# A minibinder against a Chloroflexota RidA family protein

The starting design is a 93-residue minibinder that sits with its third and fourth helices against a RidA family protein from Chloroflexota. All structures and binding outcomes described here are computed predictions, not measurements.

Target sequence: MSETKTAIFPSSGPYTPGIVSGGFLFIAGQVGMKADGTIGATIEEQTQLVIENLGNILRAAGCDFKDVVKATTYITKPEYLQAYNKIYMEYFPEPRPARATVIAGLVDEKFWIEIEAIAKLP

Starting binder sequence: SELEKKMLELVKDPKSKELLEELLEYADKGEWQYAAKTFVKLMEQLKDEARKNKKDKKKVKRIKKLMDKAAEFMKIEFRKYIKALREKKKLQQ

The predicted pose of the binder on its target:
């Protein structure tokens, strides 16, 4: 028996930005880019954009940052951790999500941070 | 609705107004996925508008209030959409 899943956006590429299944919202990895293609020029700007992009998807599905239960973050350099944590803590209220942070290359060298998340639907 | 009327009162920028009206139209038609896509565009536009006017605190406050009302609208409409999908699933069984 297959489990029902619902895309919250129209299909437009190789993945879906948000999938609802089993009472959870699964959010595809977000990068530090605006819809017009503008990329953050600093780690702080990219982190801000990533988190804003997550927030837009969360709110499209009736969620907010308080509903996030799991976050996985990829940063390209260890020295980015402090700036990432500072901004992250401003948006994610306590109790904060279960989290992993990993140092890895991203598919495009212009991006220095990527975050994927899982939220519990209210 | 009162929430829709409030949002229309708060929107002043023509580009933001066009996106808000598009959002309301998709939601009214039950076109949820397009409503969600339009909502993301509206939120990006409103954030850009707030950044461009960051020294005008009254305008920034109005824009943030509009963003909050739009998110509230999506929360209500998403609940309706999910309920409708569950009812459709029952009829297919």
């Amino acid at each position: 028996m297959s489990e029902t899943k619902t895309a919250i956006f129209p299909s437009s590429g190789p993945y879906t930005p948000g999938i609802v299944s089993g009472g959870f919202l699964f959010i595809a990895g977000q990068v530090g880019m605006k819809a017009d293609g503008t990329i953050g020029a600093t780690i702080e700007e990219q982190t801000q954009l990533v988190i804003e992009n997550l927030g837009n998807i969360l709110r499209a599905a009736g969620c907010d940052f308080k509903d996030v239960v799991k976050a996985t973050t990829y940063i390209t350099k260890p020295e980015y951790l402090q700036a990432y944590n500072k901004i992250y803590m401003e948006y994610f209220p306590e109790p904060r999500p279960a989290r992993a942070t990993v140092i890895a290359g991203l598919v495009d060298e212009k991006f220095w941070i990527e975050i994927e998340a899982i939220a519990k639907l209210p | 609705s009162e929430l829709e009327k409030k949002m229309l009162e708060l929107v002043k920028d023509p580009k933001s107004k066009e996106l808000l009206e598009e959002l309301l139209e998709y939601a009214d038609k039950g076109e949820w996925q397009y409503a969600a896509k339009t909502f993301v565009k509206l939120m990006e536009q409103l954030k850009d508008e707030a950044r461009k006017n960051k020294k005008d605190k009254k305008k920034v406050k109005r824009i943030k209030k509009l963003m909050d009302k739009a998110a509230e609208f999506m929360k209500i409409e998403f609940r309706k959409y999910i309920k409708a999908l569950r009812e459709k699933k029952k009829l297919q069984q």

On binder helix 3, Q33, Y34, A36, K37 and V40 cover the target loop from A7 to P10, while F39 and V40 meet the target helix carrying N56, R59 and A60. Farther along, binder E44, K47, D48 and R51 face target K34, A35 and E52. Helix 4 lays A71, M74, K75 and F78 across target R59 to G62, then reaches target T6 with Y81 and L85. Every mutation is in the binder, and each mutant is built on the best design so far and compared with it.

## The polar face of helix 3

For E44Q, the model expects binding to rise. Binder E44 rests against target A35 and hydrogen bonds to its backbone. Q44 stays against A35 but hydrogen bonds to target N53 instead. Elsewhere, binder W32 gains contact with target I8, and binder M43 with target N56.

Glutamine has about the reach of glutamate, but its neutral amide can both donate and accept hydrogen bonds. That may suit a position beside an asparagine, where a charge would be costly to shield from water. E44Q is carried forward.

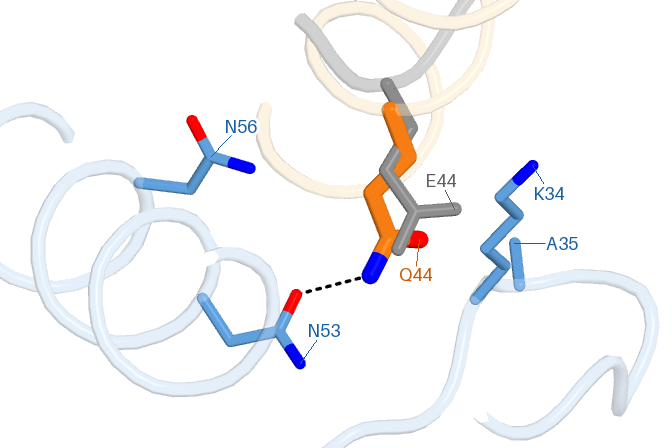
E44Q beside target K34, A35, N53 and N56, with the old side chain in gray, the new one in orange and target residues in blue. Each close-up shows one of several predicted models, with close polar atoms joined by dashes; a bond that most other predictions lack is treated as absent in the text.

## Around target I8, F9 and R59

Y81W likely leaves complex formation unaffected. In the best design so far, binder Y81 only grazes target T6 and A7, whereas the larger tryptophan lies against T6 and I8. Binder Q33 also gains a hydrogen bond to the backbone of target F9. However, binder W32 loses target I8, and binder Q44 loses its bond to target N53. The gains and losses plausibly cancel, and Y81 stays.

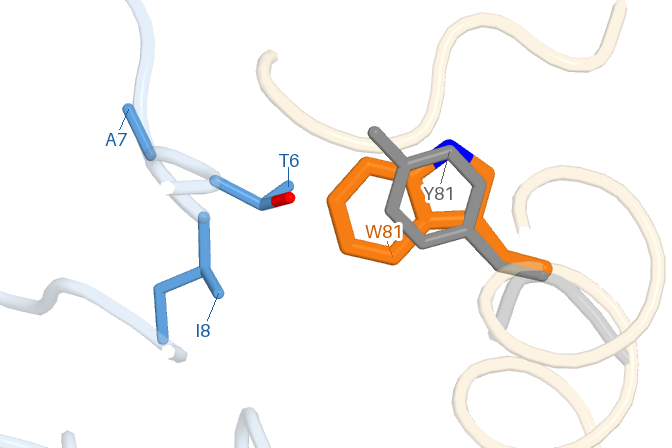
Y81W beside target T6, A7 and I8.

The A36F mutant looks, in prediction, like a far worse binder than the best design so far. Binder A36 sets its methyl group directly against target F9. With phenylalanine there, the binder cannot be placed reliably, so the new contacts are unknown. The likely explanation is that a ring does not fit where helix 3 runs so close to the target loop. A36 is retained.

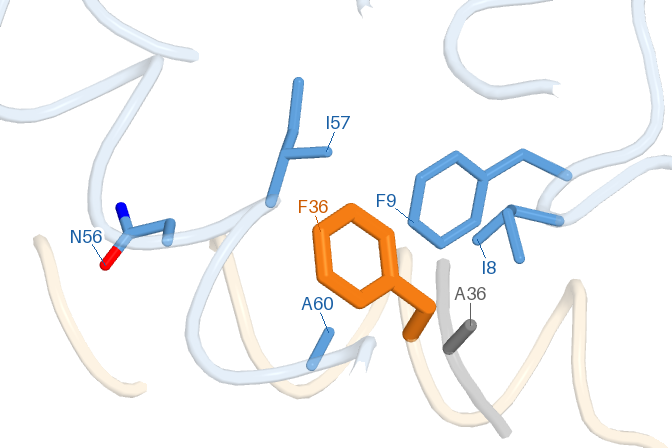
A36F among target I8, F9, N56, I57 and A60.

For A71E, binding is expected to fall sharply. Binder A71 lies against target R59, and the mutant yields no trustworthy bound arrangement. Glutamate beside arginine might suggest a salt bridge, but that needs room and suitable geometry. This position probably sits too close to the target for a longer, charged side chain. Alanine stays here too.

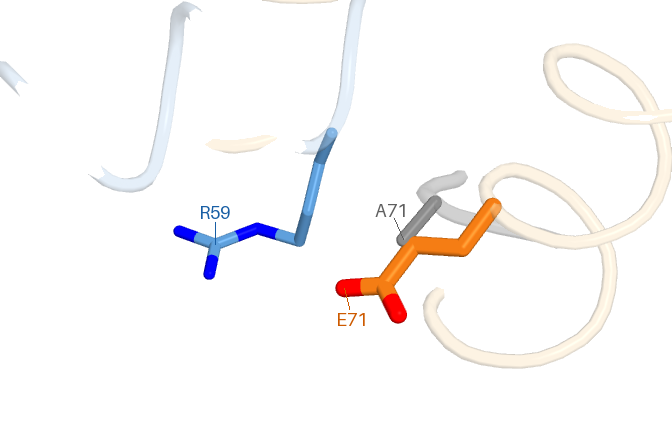
A71E next to target R59.

W32F likely favors complex formation. Both rings contact target I8, and the new contacts appear on helix 4: binder F78 reaches target V20, binder Y81 hydrogen bonds to the backbone of target A7, and binder L85 meets target T6. The smaller ring may preserve the hydrophobic contact while letting the neighboring helix settle more closely. W32F joins E44Q in the best design so far.

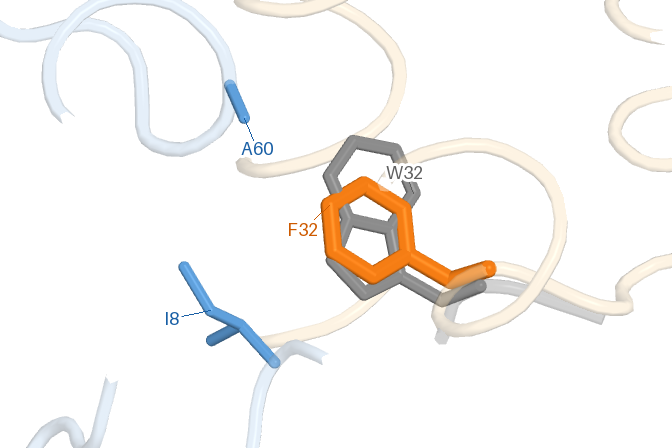
W32F with target I8 and A60.

## Helix 4 by the target's N-terminus and G62

The K89E mutant is predicted to be neither a better nor a worse binder than the best design so far. Binder K89 brushes target S2, E3 and T4, and glutamate has similarly faint contact with target M1 and S2. Tolerance of a charge reversal suggests that the lysine forms no important pair with target E3. The mutation is not kept.

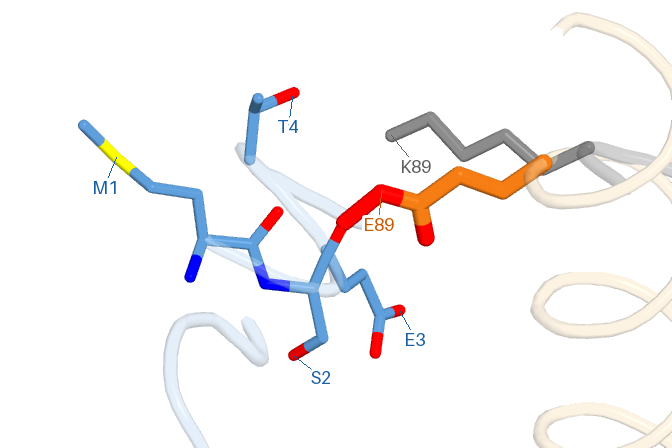
K89E near target M1, S2, E3 and T4.

For K75R, the model expects binding to hold. Lysine and arginine both rest on target G62, in the loop just past the target helix. The charge is the same, and arginine's extra hydrogen bond donors find no new partner. K75 stays.

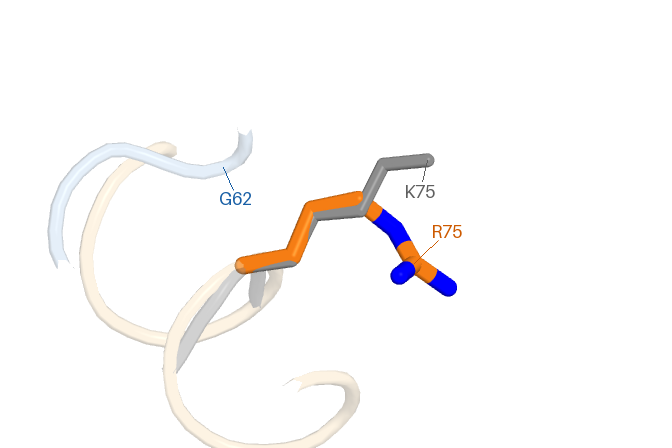
K75R beside target G62.

K75S likely makes little difference to complex formation. The short serine gives up the lysine's contact with target G62 for a light touch on R59 and G62. Taken with the arginine mutant, this suggests that neither length nor positive charge matters much at binder position 75. Lysine is again retained.

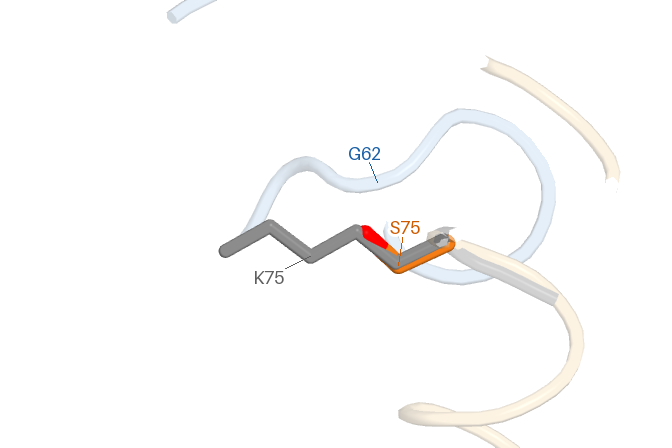
K75S beside target G62.

## Over target P10

In the model, Y34I looks like no better or worse a binder than the best design so far. Binder Y34 lies against target P10, which isoleucine hardly reaches. Aromatic rings often pair well with proline, but this pairing appears to contribute little. Y34 remains.

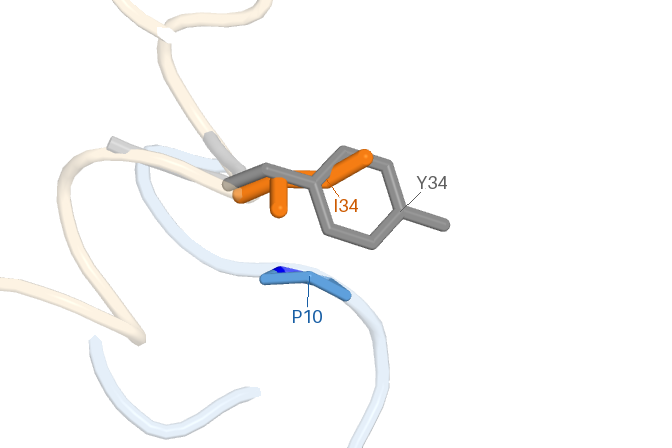
Y34I next to target P10.

For K37W, predicted binding holds steady. Binder K37 contacts target P10, and tryptophan spreads over both F9 and P10. The contacts do not explain why the wider hydrophobic coverage brings no benefit. The mutation is not carried forward.

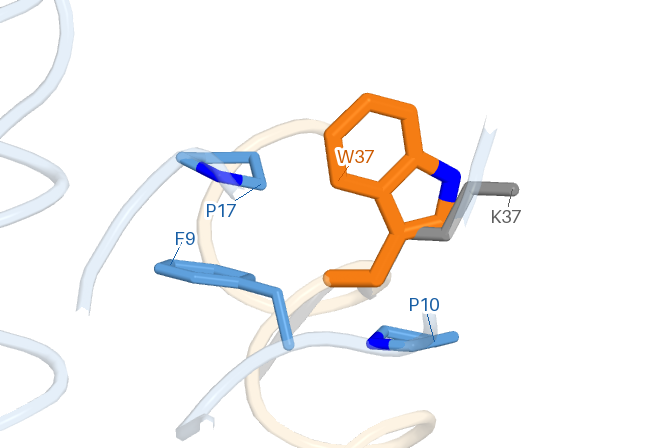
K37W with target F9, P10 and P17.

## The end of helix 4

K89H likely leaves complex formation as it is. The lysine's slight contact with target S2, E3 and T4 disappears, and histidine finds no lasting partner. As with glutamate, the result suggests that binder position 89 lies outside the working interface. K89 stays.

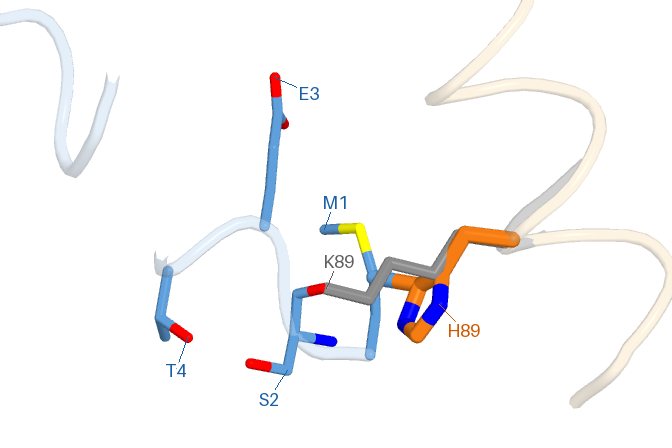
K89H near target M1, S2, E3 and T4.

The R86K mutant is modelled as binding about as well as the best design so far. Neither side chain keeps in contact with the target, so exchanging one positive residue for another probably changes little that the target encounters. R86 is retained.

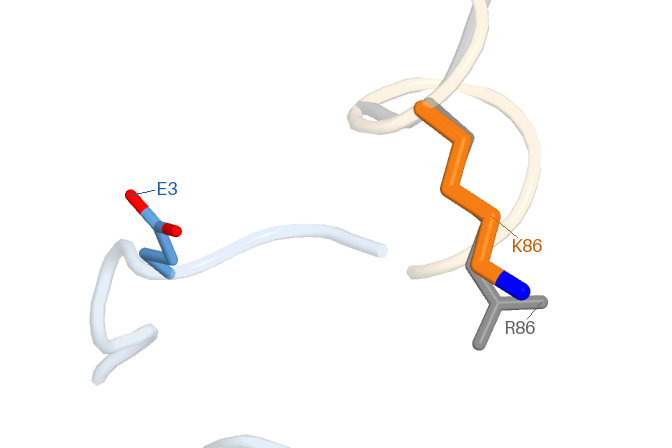
R86K shown with target E3.

## Helix 3 along the target's A7 to P10 loop and E52

For Q33E, the model expects no real change in binding. Binder Q33 lies along target I8, F9 and P10 and hydrogen bonds to the backbone of A7. Glutamate touches the same stretch without that bond. Its similar shape may be enough to preserve the fit, which would make the hydrogen bond dispensable. Q33 stays.

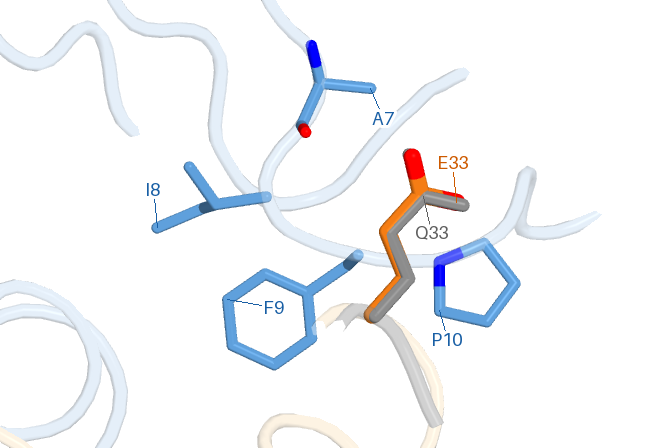
Q33E along target A7, I8, F9 and P10.

R51L likely has no net effect on complex formation. Binder R51 forms a salt bridge with target E52 but also sits near the positive charge of target K34. Leucine loses both interactions and makes no stable contact. Meanwhile, binder K47 goes from resting on target E52 to forming a salt bridge with it, and binder Q44 bonds to the backbone of target A35. These shifts and the relieved repulsion may offset the lost pair. The mutation is not kept.

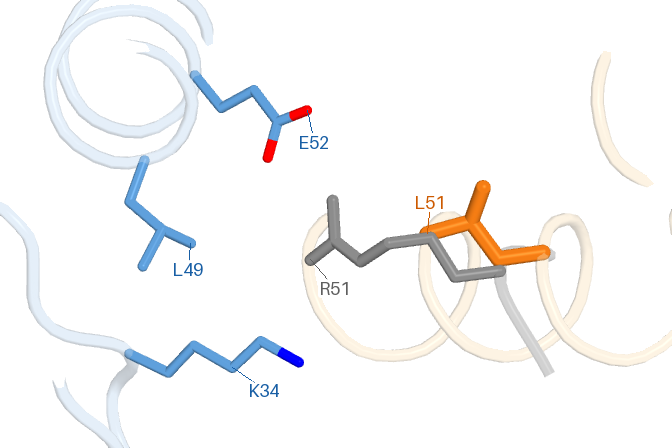
R51L with target K34, L49 and E52.

The Y34F mutant looks level with the best design so far in predicted binding. Phenylalanine rests on target P10 as tyrosine does, so the hydroxyl seems unnecessary. Given the isoleucine result, even the ring appears optional. Y34 stays.

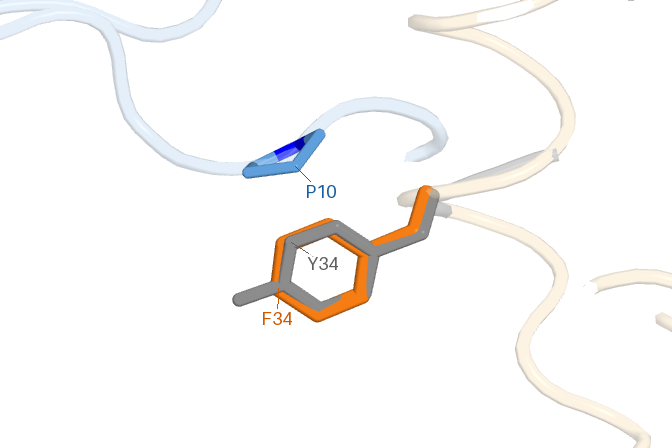
Y34F next to target P10.

For R51H, binding is expected to stay about the same. Histidine, like leucine, loses both the attraction to target E52 and the repulsion from target K34. Binder K47 again takes over the salt bridge. Binder Q44 trades its packing against target A35 for a hydrogen bond to that residue's backbone, and binder F78 gains target I8. Both replacements suggest that neighbors can compensate for the arginine, which remains in the design.

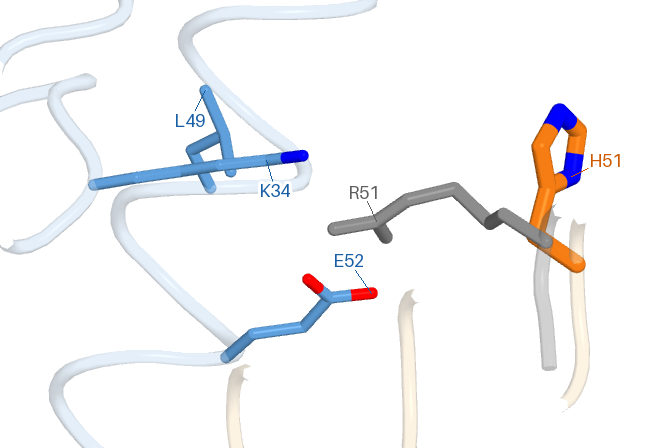
R51H with target K34, L49 and E52.

K47Q likely promotes complex formation. In the best design so far, binder K47 lies against target E52 without forming a salt bridge. Glutamine keeps that contact and adds a hydrogen bond to target N56. An amide with a partner is plausibly worth more here than an unpaired charge, especially with binder R51 already engaging target E52. K47Q is carried forward with E44Q and W32F.

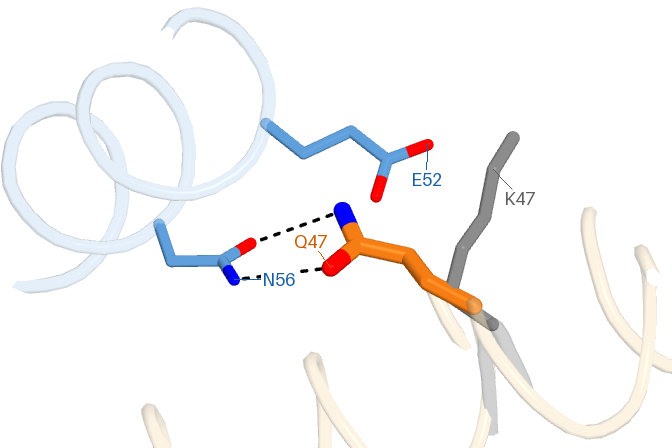
K47Q beside target E52 and N56.

## The target's N-terminal stretch, M1 to P10

The R86N mutant is predicted to bind neither better nor worse than the best design so far. Like arginine, asparagine has no persistent contact with the target. Together with the lysine mutant, this suggests that size and charge matter little at binder position 86. R86 stays.

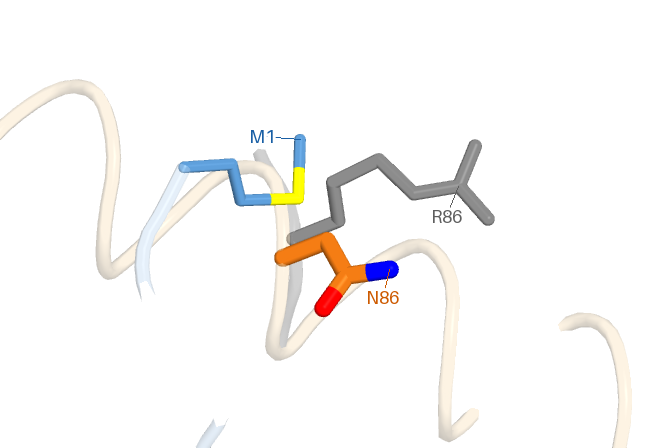
R86N shown with target M1.

For Q33Y, the model expects binding to fall. Tyrosine still lies along target A7 to P10 but lacks glutamine's hydrogen bond to the A7 backbone. That loss alone is an unlikely cause, since glutamate also loses the bond at no predicted cost. More probably, the bulky, rigid ring follows the loop less well than a slim, flexible side chain. Q33 is retained.

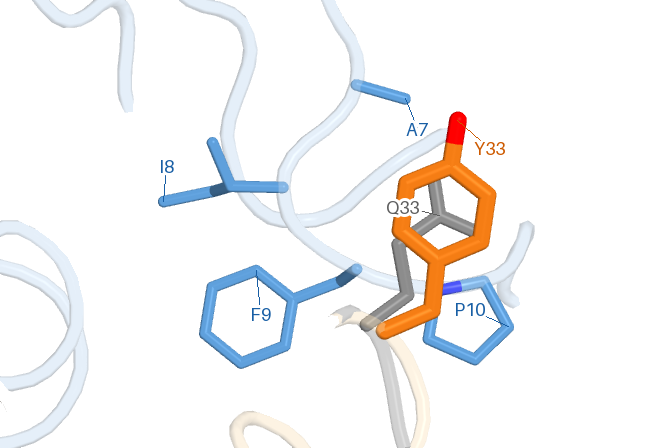
Q33Y along target A7, I8, F9 and P10.

## The whole interface

The best design overall combines W32F, E44Q and K47Q. It is predicted to bind far better than the starting design, and its interface is modelled with confidence.

Final binder sequence: SELEKKMLELVKDPKSKELLEELLEYADKGEFQYAAKTFVKLMQQLQDEARKNKKDKKKVKRIKKLMDKAAEFMKIEFRKYIKALREKKKLQQ

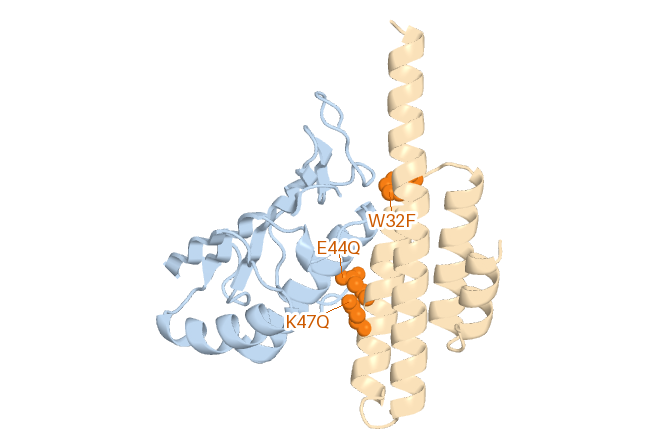
The final complex, with the target in pale blue, the binder in pale orange and the mutated side chains F32, Q44 and Q47 as orange spheres.

Against the target's A7 to P10 loop, the predictions favor a close fit from binder helix 3: phenylalanine over tryptophan at 32, a slim glutamine or glutamate at 33, and alanine at 36. Against the target helix, they favor neutral amides at binder 44 and 47, which hydrogen bond to target N53 and N56, and alanine at binder 71 beside target R59. Binder F39, V40, M43, M74 and F78 supply hydrophobic contacts, and binder D48 pairs with target K34, although no mutant tests these positions.

Binder positions 34, 37, 51, 75, 81, 86 and 89 accept the replacements tried, with no predicted gain. The changes to avoid, according to the predictions, are a bulky ring at binder 33 and, above all, larger side chains in place of the closely fitted alanines, such as phenylalanine at 36 or glutamate at 71.